Biochemist: The target is the glycine cleavage system transcriptional repressor from Alteromonadaceae: MKQQLIVTIMGGNNVGILSELANTVSASGCNILDSRQAIYGQDFSLTMILEGSQAEITKAELKLPQTCQNHDLLSMMKRTKRHCKQNLEHLIDVEISGDDIPGVIHKVSTLLAKFDAAISALRQKTFTDQDSQKEKMKVKFVASMPLEGDMAGLTIQFKQLLDSLQLDGKISENH

The starting design is a 64-residue minibinder: SILRFIKRAVRRAKNRREKIRILQRFLRILRDGEDPNDPETMETILEIFAMLNQLEEEWLDDFD

In silico complex, binder last:
């Protein structure tokens, strides 16, 4: 039976650290299902989803802390549920702009959830428009939807929602 | 060396959408290949995820 492990690693961004982590995962026999990293000058964080047999995951749980300790890195890990998002989903970019009204993120998130679109990233910027002195905002979402999902229906209802809020926006696929 | 080829293909791509498509294709090829536990293959997979992450962050941070 396959097991999954989520691993988060953080510390100094030493030269060759991805190679060392790849070697450790390879030695465990696990596969890498997903990975995210962030670089902050001389520091980084890395999150991976690993998959393997019970024995392979146990090896990763033992070996990864050793590799991290040898490189002055912290590691955190937890057994997790099956994660299967790749190659079966549309990537969707959502952009919204206009007056900074309350509840926009909630309303858009609710619409995305109605169409089985899962949000993976969100950014918001607010600012005061110098000409009107009104508070303005821009919001971006990255989401994923099943390949058989109703992208046309989502696009129609997204436009209707933004019109009702007097906001501008765009929703598009990245496939 | 396959990583160098991938980076070149991404650099020559027309736009963000094409870059994502190239990276996702190579990710699929490497995962479904003959030697999934090869250390160089796993490092390349991590680098592909890093490049996809960077493209997403660039888009998310581009408010103009």
């Amino acid at each position: 039976m396959k097991q999954q492990l989520i691993v988060t690693i953080m510390g100094g961004n030493n030269v060759g650290i991805l190679s060392e982590l790849a070697n450790t995962v390879s030695a465990s026999g696990c596969n890498i299902l997903d990975s995210r990293q962030a670089i902050y000058g001389q520091d980084f964080s890395l999150t991976m989803i690993l998959e393997g047999s019970q024995a392979e995951i146990t090896k990763a749980e033992l070996k990864l802390p050793q590799t991290c300790q040898n490189h002055d890195l912290l590691s955190m890990m937890k057994r997790t549920k099956r994660h299967c998002k790749q190659n079966l989903e549309h990537l969707i970019d959502v952009e919204i702009s206009g007056d900074d009204i309350p509840g926009v993120i909630h309303k858009v998130s609710t619409l995305l959830a109605k169409f089985d679109a899962a949000i993976s990233a969100l950014r918001q910027k607010t600012f005061t428009d110098q000409d009107s002195q009104k508070e303005k905002m821009k919001v971006k979402f990255v989401a994923s939807m099943p390949l058989e999902g109703d992208m046309a229906g989502l696009t129609i209802q997204f436009k209707q929602l933004l019109d009702s809020l007097q906001l501008d926006g765009k929703i598009s696929e990245n496939h | 060396s396959i990583l160098r080829f991938i980076k070149r293909a991404v650099r020559r791509a027309k736009n963000r959408r094409e870059k994502i498509r190239i990276l996702q294709r190579f990710l699929r090829i490497l995962r479904d290949g003959e030697d999934p536990n090869d250390p160089e293959t796993m490092e390349t997979i991590l680098e592909i995820f890093a490049m996809l992450n960077q493209l997403e962050e660039e888009w998310l941070d581009d408010f103009d």

Where do they meet?

Structural biologist: The binder's second and third helices and its tail cover a target helix around S19 to S26, the strand from N31 to Q37, and a sheet surface carrying D93, R123, K140 and V142. All structures and outcomes here are computed predictions, untested by experiment.

Biochemist: What does L60→V do, in the binder's third helix?

Structural biologist: It is predicted to be neutral, so the start remains the running best. Leucine rests against target A121, R123, K140 and V142. The shorter valine reaches all but V142, which apparently suffices.

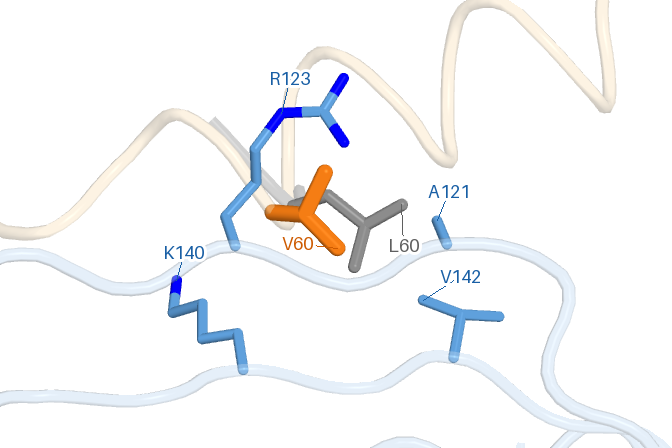
L60→V beside target A121, R123, K140 and V142, with the old side chain gray, the new one orange and target residues blue. Each close-up shows one of several predicted models, with close polar atoms joined by dashes; the discussion ignores those that don't recur across predictions.

Biochemist: And D38→S in the loop before that helix, with E43→N inside it?

Structural biologist: Predicted binding hardly changes, and neither is kept. Position 38 only grazes target S26 either way. Asparagine 43 loses glutamate's hydrogen bond to target S19 but stays against it, suggesting that bond is dispensable.

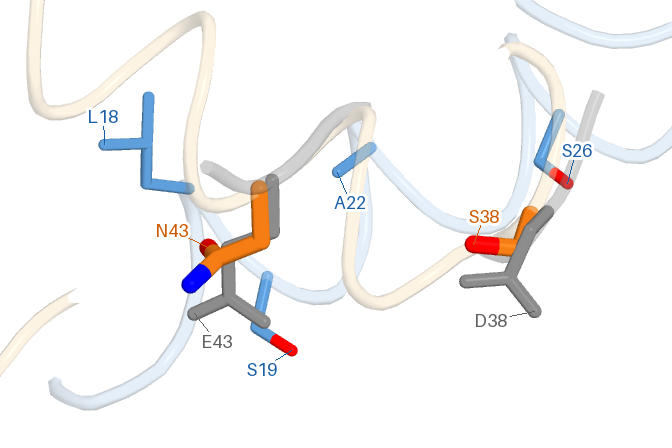
E43→N and D38→S with target L18, S19, A22 and S26.

Biochemist: What about R17→Y in the second helix and F63→R in the tail?

Structural biologist: The pair is predicted to be neutral and is set aside. Tyrosine 17 settles against target N174, while arginine 63 abandons phenylalanine's place along target R123 to K125, K138 and K140. New salt bridges from binder D62 to target K125 and K138 may compensate.

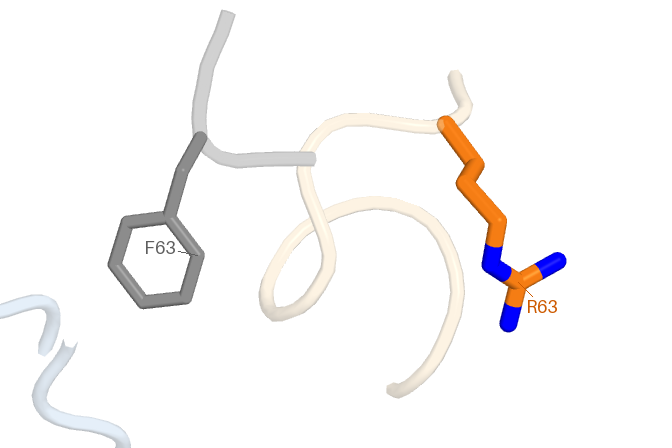
F63→R, with the old binder laid onto the new pose.

Biochemist: How about R17→Q and Q24→R, both in the second helix?

Structural biologist: This variant is a better predicted binder and becomes the running best. Glutamine 24 only skimmed target L91 and H175; the longer arginine lies against both and hydrogen-bonds to the backbone of target E89. Binder R28 also meets target N87, and binder D32 pairs with target K85. Position 17 stays peripheral, so arginine 24 is the likelier contributor, though it is not isolated.

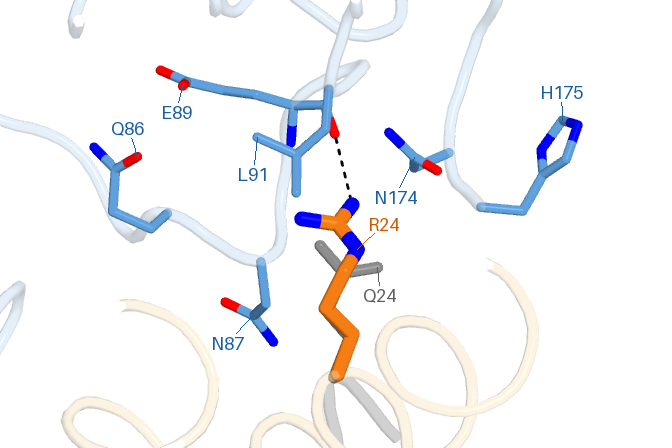
Q24→R among target N87, E89, L91 and H175.

Biochemist: What follows from R21→E in the second helix with F49→V in the third?

Structural biologist: Predicted binding stays level, so the running best stands. Glutamate 21 largely withdraws from target H175, and valine gives up most of phenylalanine's contact with target D34 and S35. Binder A50 now meets target Q37, perhaps offsetting that.

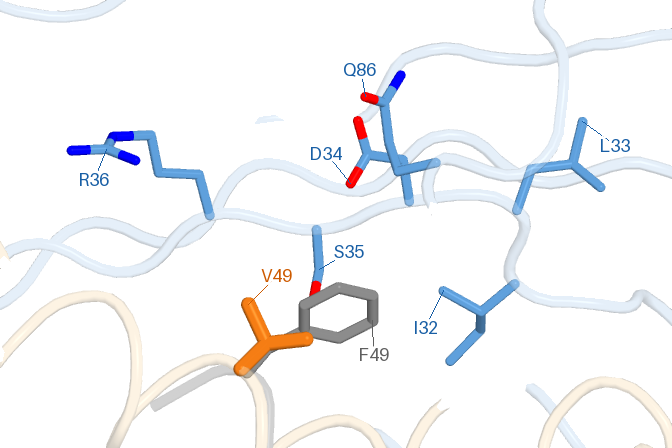
F49→V beside target L33, D34, S35 and R36.

Biochemist: And N53→Q with L60→D, in the third helix?

Structural biologist: They are predicted to be strongly deleterious and are dropped. Glutamine 53 preserves asparagine's contacts with target R36 and the Q37 backbone, but aspartate 60 leaves leucine's patch altogether. A short, charged side chain probably suits target A121 and V142 poorly. Binder R24 also loses its bond to target E89.

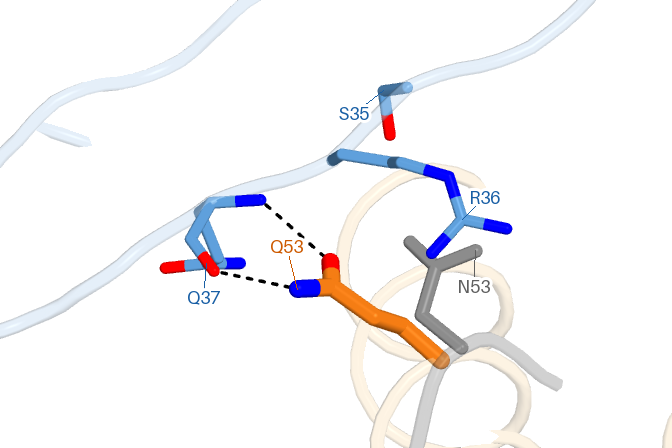
N53→Q with target S35, R36 and Q37.

Biochemist: What does the loop mutation D38→E do alone?

Structural biologist: It is predicted to be neutral and is not retained. Either acid merely brushes target S26, so the extra length seems to offer little.

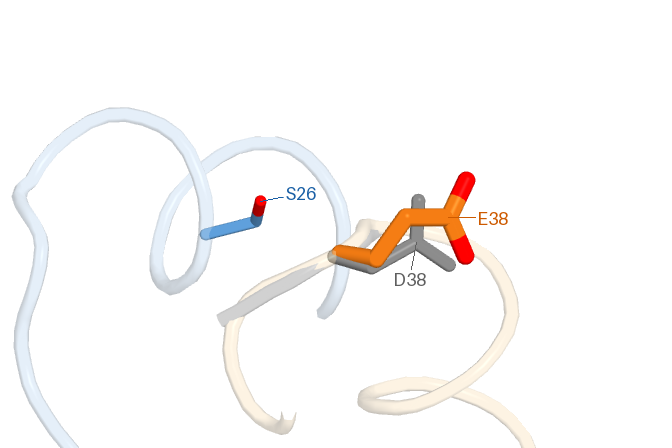
D38→E near target S26.

Biochemist: How does F49→P with F63→Y fare?

Structural biologist: It is a poorer predicted binder and is discarded. Proline loses most of the ring's contact with target D34 and S35, while tyrosine 63 retains only target K125 and K138. Since valine at 49 and arginine at 63 were tolerated, I suspect proline strains the third helix, but the pair leaves that unresolved.

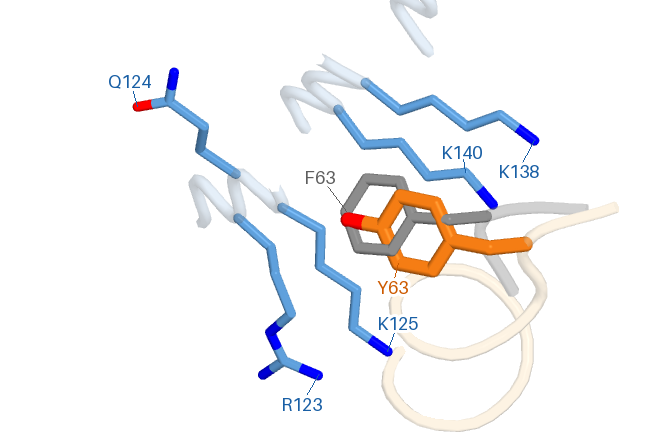
F63→Y with target R123, Q124, K125, K138 and K140.

Biochemist: What about I20→S in the second helix, together with E43→Y?

Structural biologist: The prediction is essentially unchanged, and neither carries forward. Tyrosine trades the hydrogen bond to target S19 for contact spanning L18 and S19, while the small serine nearly loses target N174. A gain and a loss may cancel.

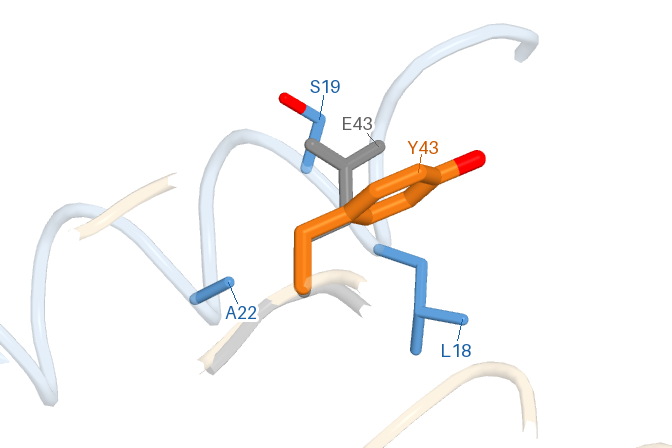
E43→Y beside target L18, S19 and A22.

Biochemist: And R24→N, with A50→S in the third helix?

Structural biologist: That is predicted to impair binding, so the running best holds. Serine 50 gains a hydrogen bond to target Q37, but asparagine 24 no longer reaches target L91 or the E89 backbone. This fits the idea that position 24 needs length.

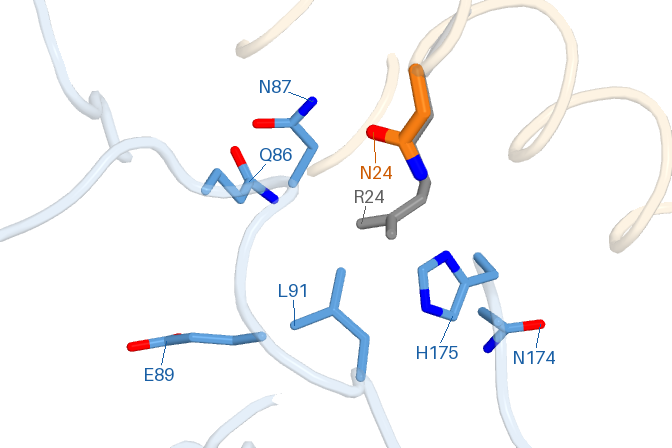
R24→N among target N87, E89, L91 and H175.

Biochemist: What happens with R31→Y in the second helix and W59→E in the third?

Structural biologist: The variant is a far poorer predicted binder and is rejected. Tyrosine 31 still bonds to the target backbone at L33. Tryptophan 59, however, covered target D93, E95, K140 and V142. Glutamate pairs with K140 but brings negative charge beside D93 and E95, and binder R16 loses its salt bridge to D93. Lost surface and repulsion are plausible causes.

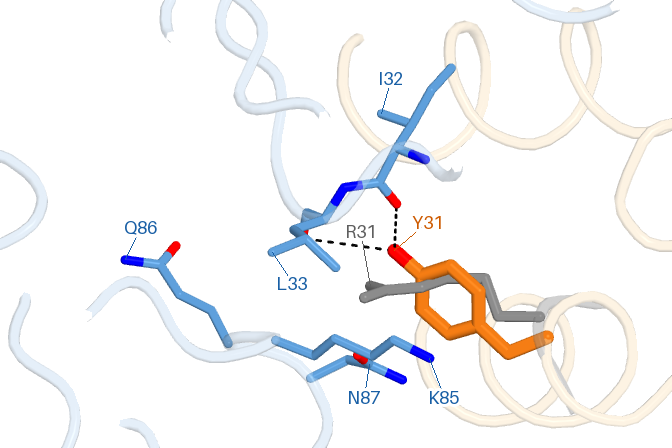
R31→Y with target I32, L33, K85 and N87.

Biochemist: What about M42→N, early in the third helix?

Structural biologist: Alone it is predicted to be neutral, and methionine stays. Asparagine keeps target A22 and I32 and exchanges contact with V25 for a hydrogen bond to S26, seemingly an even trade.

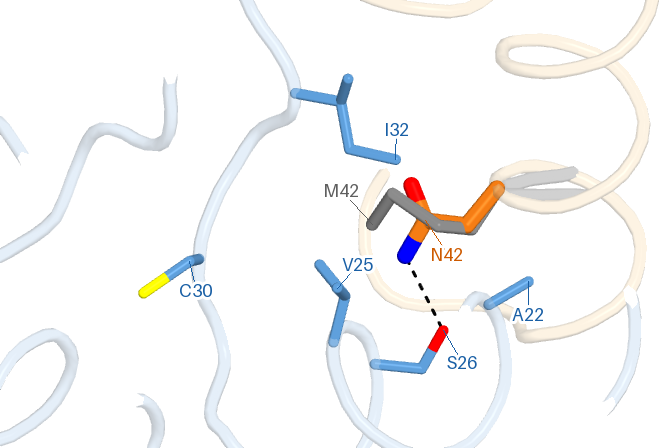
M42→N among target A22, V25, S26 and I32.

Biochemist: And R31→Q by itself?

Structural biologist: It is predicted to be beneficial and joins the running best. Arginine bonded to target N87 and the L33 backbone; glutamine bonds to the I32 backbone and still lies against K85. A neutral amide may suit this strand edge while avoiding positive charge beside that lysine.

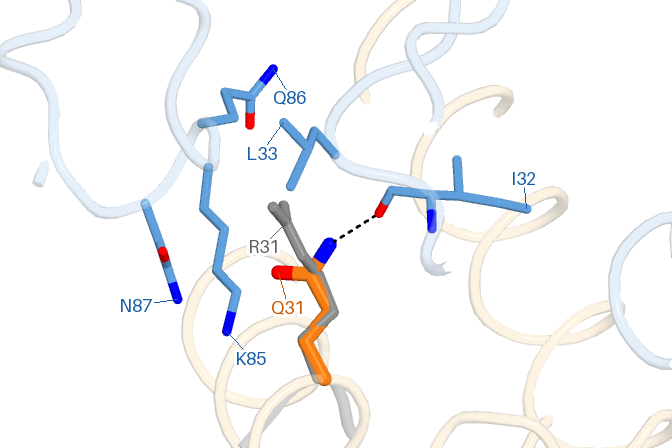
R31→Q with target I32, L33, K85 and N87.

Biochemist: How about W59→D and D61→Q, at the end of the third helix?

Structural biologist: They are predicted to impair binding severely, and both are dropped. Aspartate 59 pairs with target K140, but sacrifices tryptophan's broad contact and sits near the like-charged target D93. Glutamine 61 forfeits a salt bridge to target R123. Both variants with an acid at 59 suffer greatly, which implicates that position without isolating it.

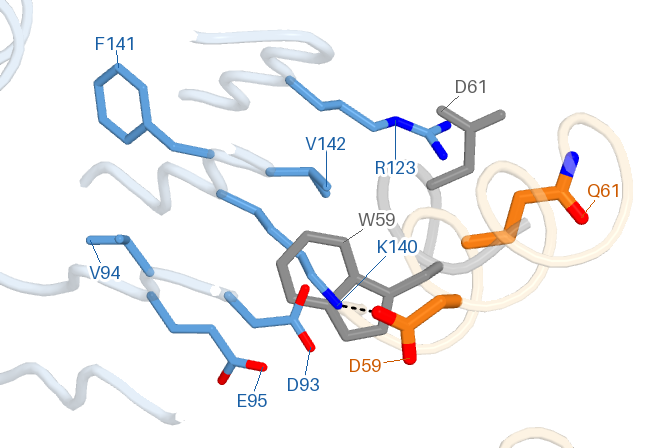
W59→D and D61→Q with target D93, E95, R123, K140 and V142.

Biochemist: What does F63→E do in the tail?

Structural biologist: It is predicted to be neutral, so phenylalanine remains. Glutamate keeps only target K125 from the ring's wide footprint, while the backbone of binder D61 gains a bond to that lysine. The ring apparently matters less than its contacts suggest.

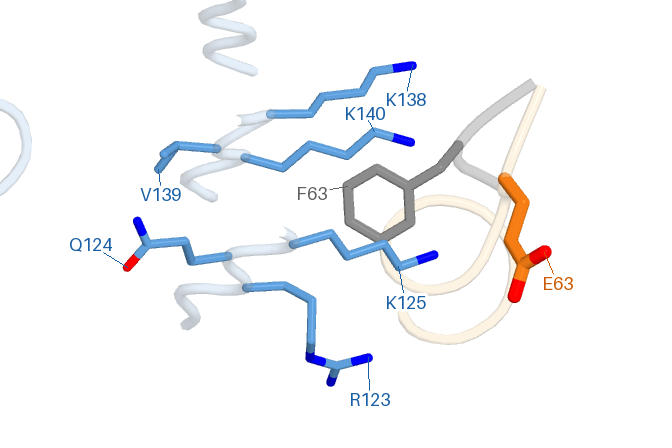
F63→E beside target R123, K125, K138 and K140.

Biochemist: What if M42→N and E43→Y come together?

Structural biologist: The combination is predicted to improve binding and becomes the running best. Asparagine again exchanges target V25 for a hydrogen bond to S26, and tyrosine covers target L18 as well as S19. Binder I45 meets target I32, and binder Q31 adds a bond to the target L33 backbone. Each mutation appeared earlier in a neutral variant, so they may cooperate, although Q31 is now present and I20→S absent.

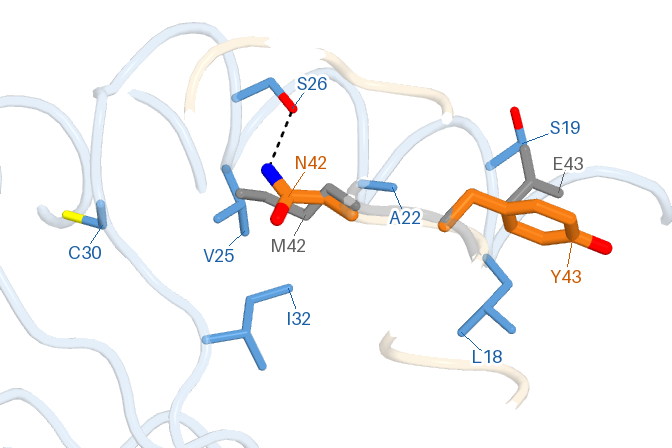
M42→N and E43→Y with target L18, S19, A22, S26 and I32.

Biochemist: And R28→K in the second helix, with Y43→F?

Structural biologist: Predicted binding is about the same, and neither is adopted. Lysine touches target N87 as arginine did, and phenylalanine still covers target L18 and S19, suggesting tyrosine's hydroxyl adds little.

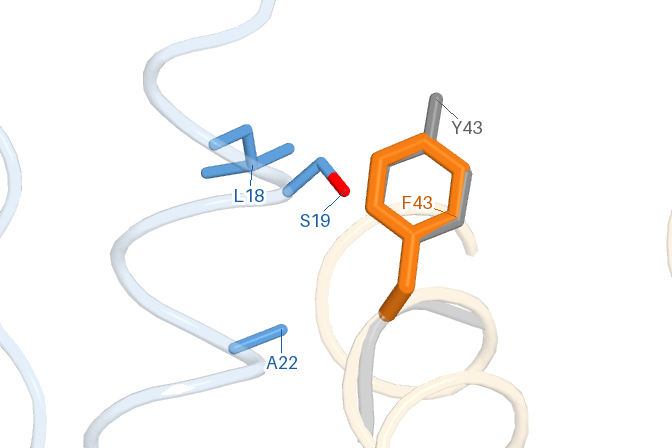
Y43→F beside target L18, S19 and A22.

Biochemist: What about R28→Q with L60→K?

Structural biologist: This pair is predicted to be deleterious and is left out. Glutamine 28 maintains contact with target N87. Lysine 60 loses target V142 and puts positive charge beside target R123, whose salt bridge to binder E57 disappears. Charge at 60 again looks like the problem.

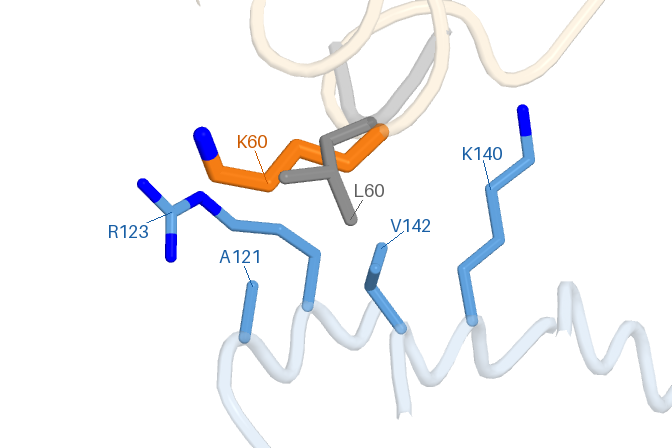
L60→K with target A121, R123, K140 and V142.

Biochemist: And A13→G, in the loop before the second helix?

Structural biologist: It is predicted to be neutral, and alanine stays. Neither residue makes lasting contact with the target.

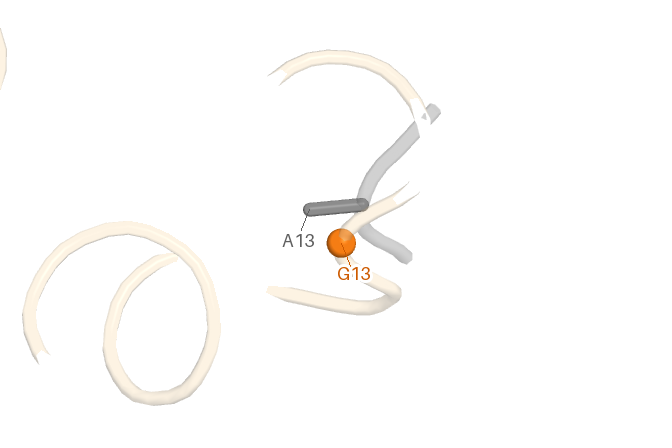
A close-up of A13→G.

Biochemist: Which design is best overall?

Structural biologist: The one carrying R17→Q, Q24→R, R31→Q, M42→N and E43→Y. It is a far better predicted binder than the start, with a confidently modelled interface: SILRFIKRAVRRAKNRQEKIRILRRFLRILQDGEDPNDPETNYTILEIFAMLNQLEEEWLDDFD

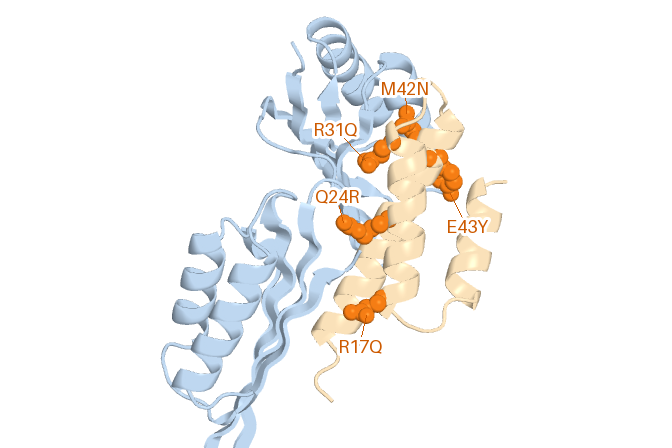
The final complex, with the target pale blue, the binder pale orange and side chains that differ from the start as orange spheres.

Biochemist: So what does this target want from a binder?

Structural biologist: The predictions favor tryptophan at binder position 59, spread over target D93, E95, K140 and V142, and an aliphatic residue at 60 against target A121 and R123. They favor a long arginine at 24, reaching target L91 and the E89 backbone, and glutamine at 31, bonding to the target backbone at I32 and L33. Along the target helix, they favor asparagine at 42 beside S26 together with an aromatic ring at 43 over L18. Of these preferences, only the gain at 31 comes from an isolated mutation.

Binder L46 against target I32 and M48, and salt bridges from binder R16 to target D93 and from binder E56 to target R36, also line the modelled interface, though no variant changes those residues. Binder positions 13, 38 and 63 appear tolerant. The variants to avoid, on these predictions, carry an acid at 59, either charge at 60, a short side chain at 24 or proline at 49.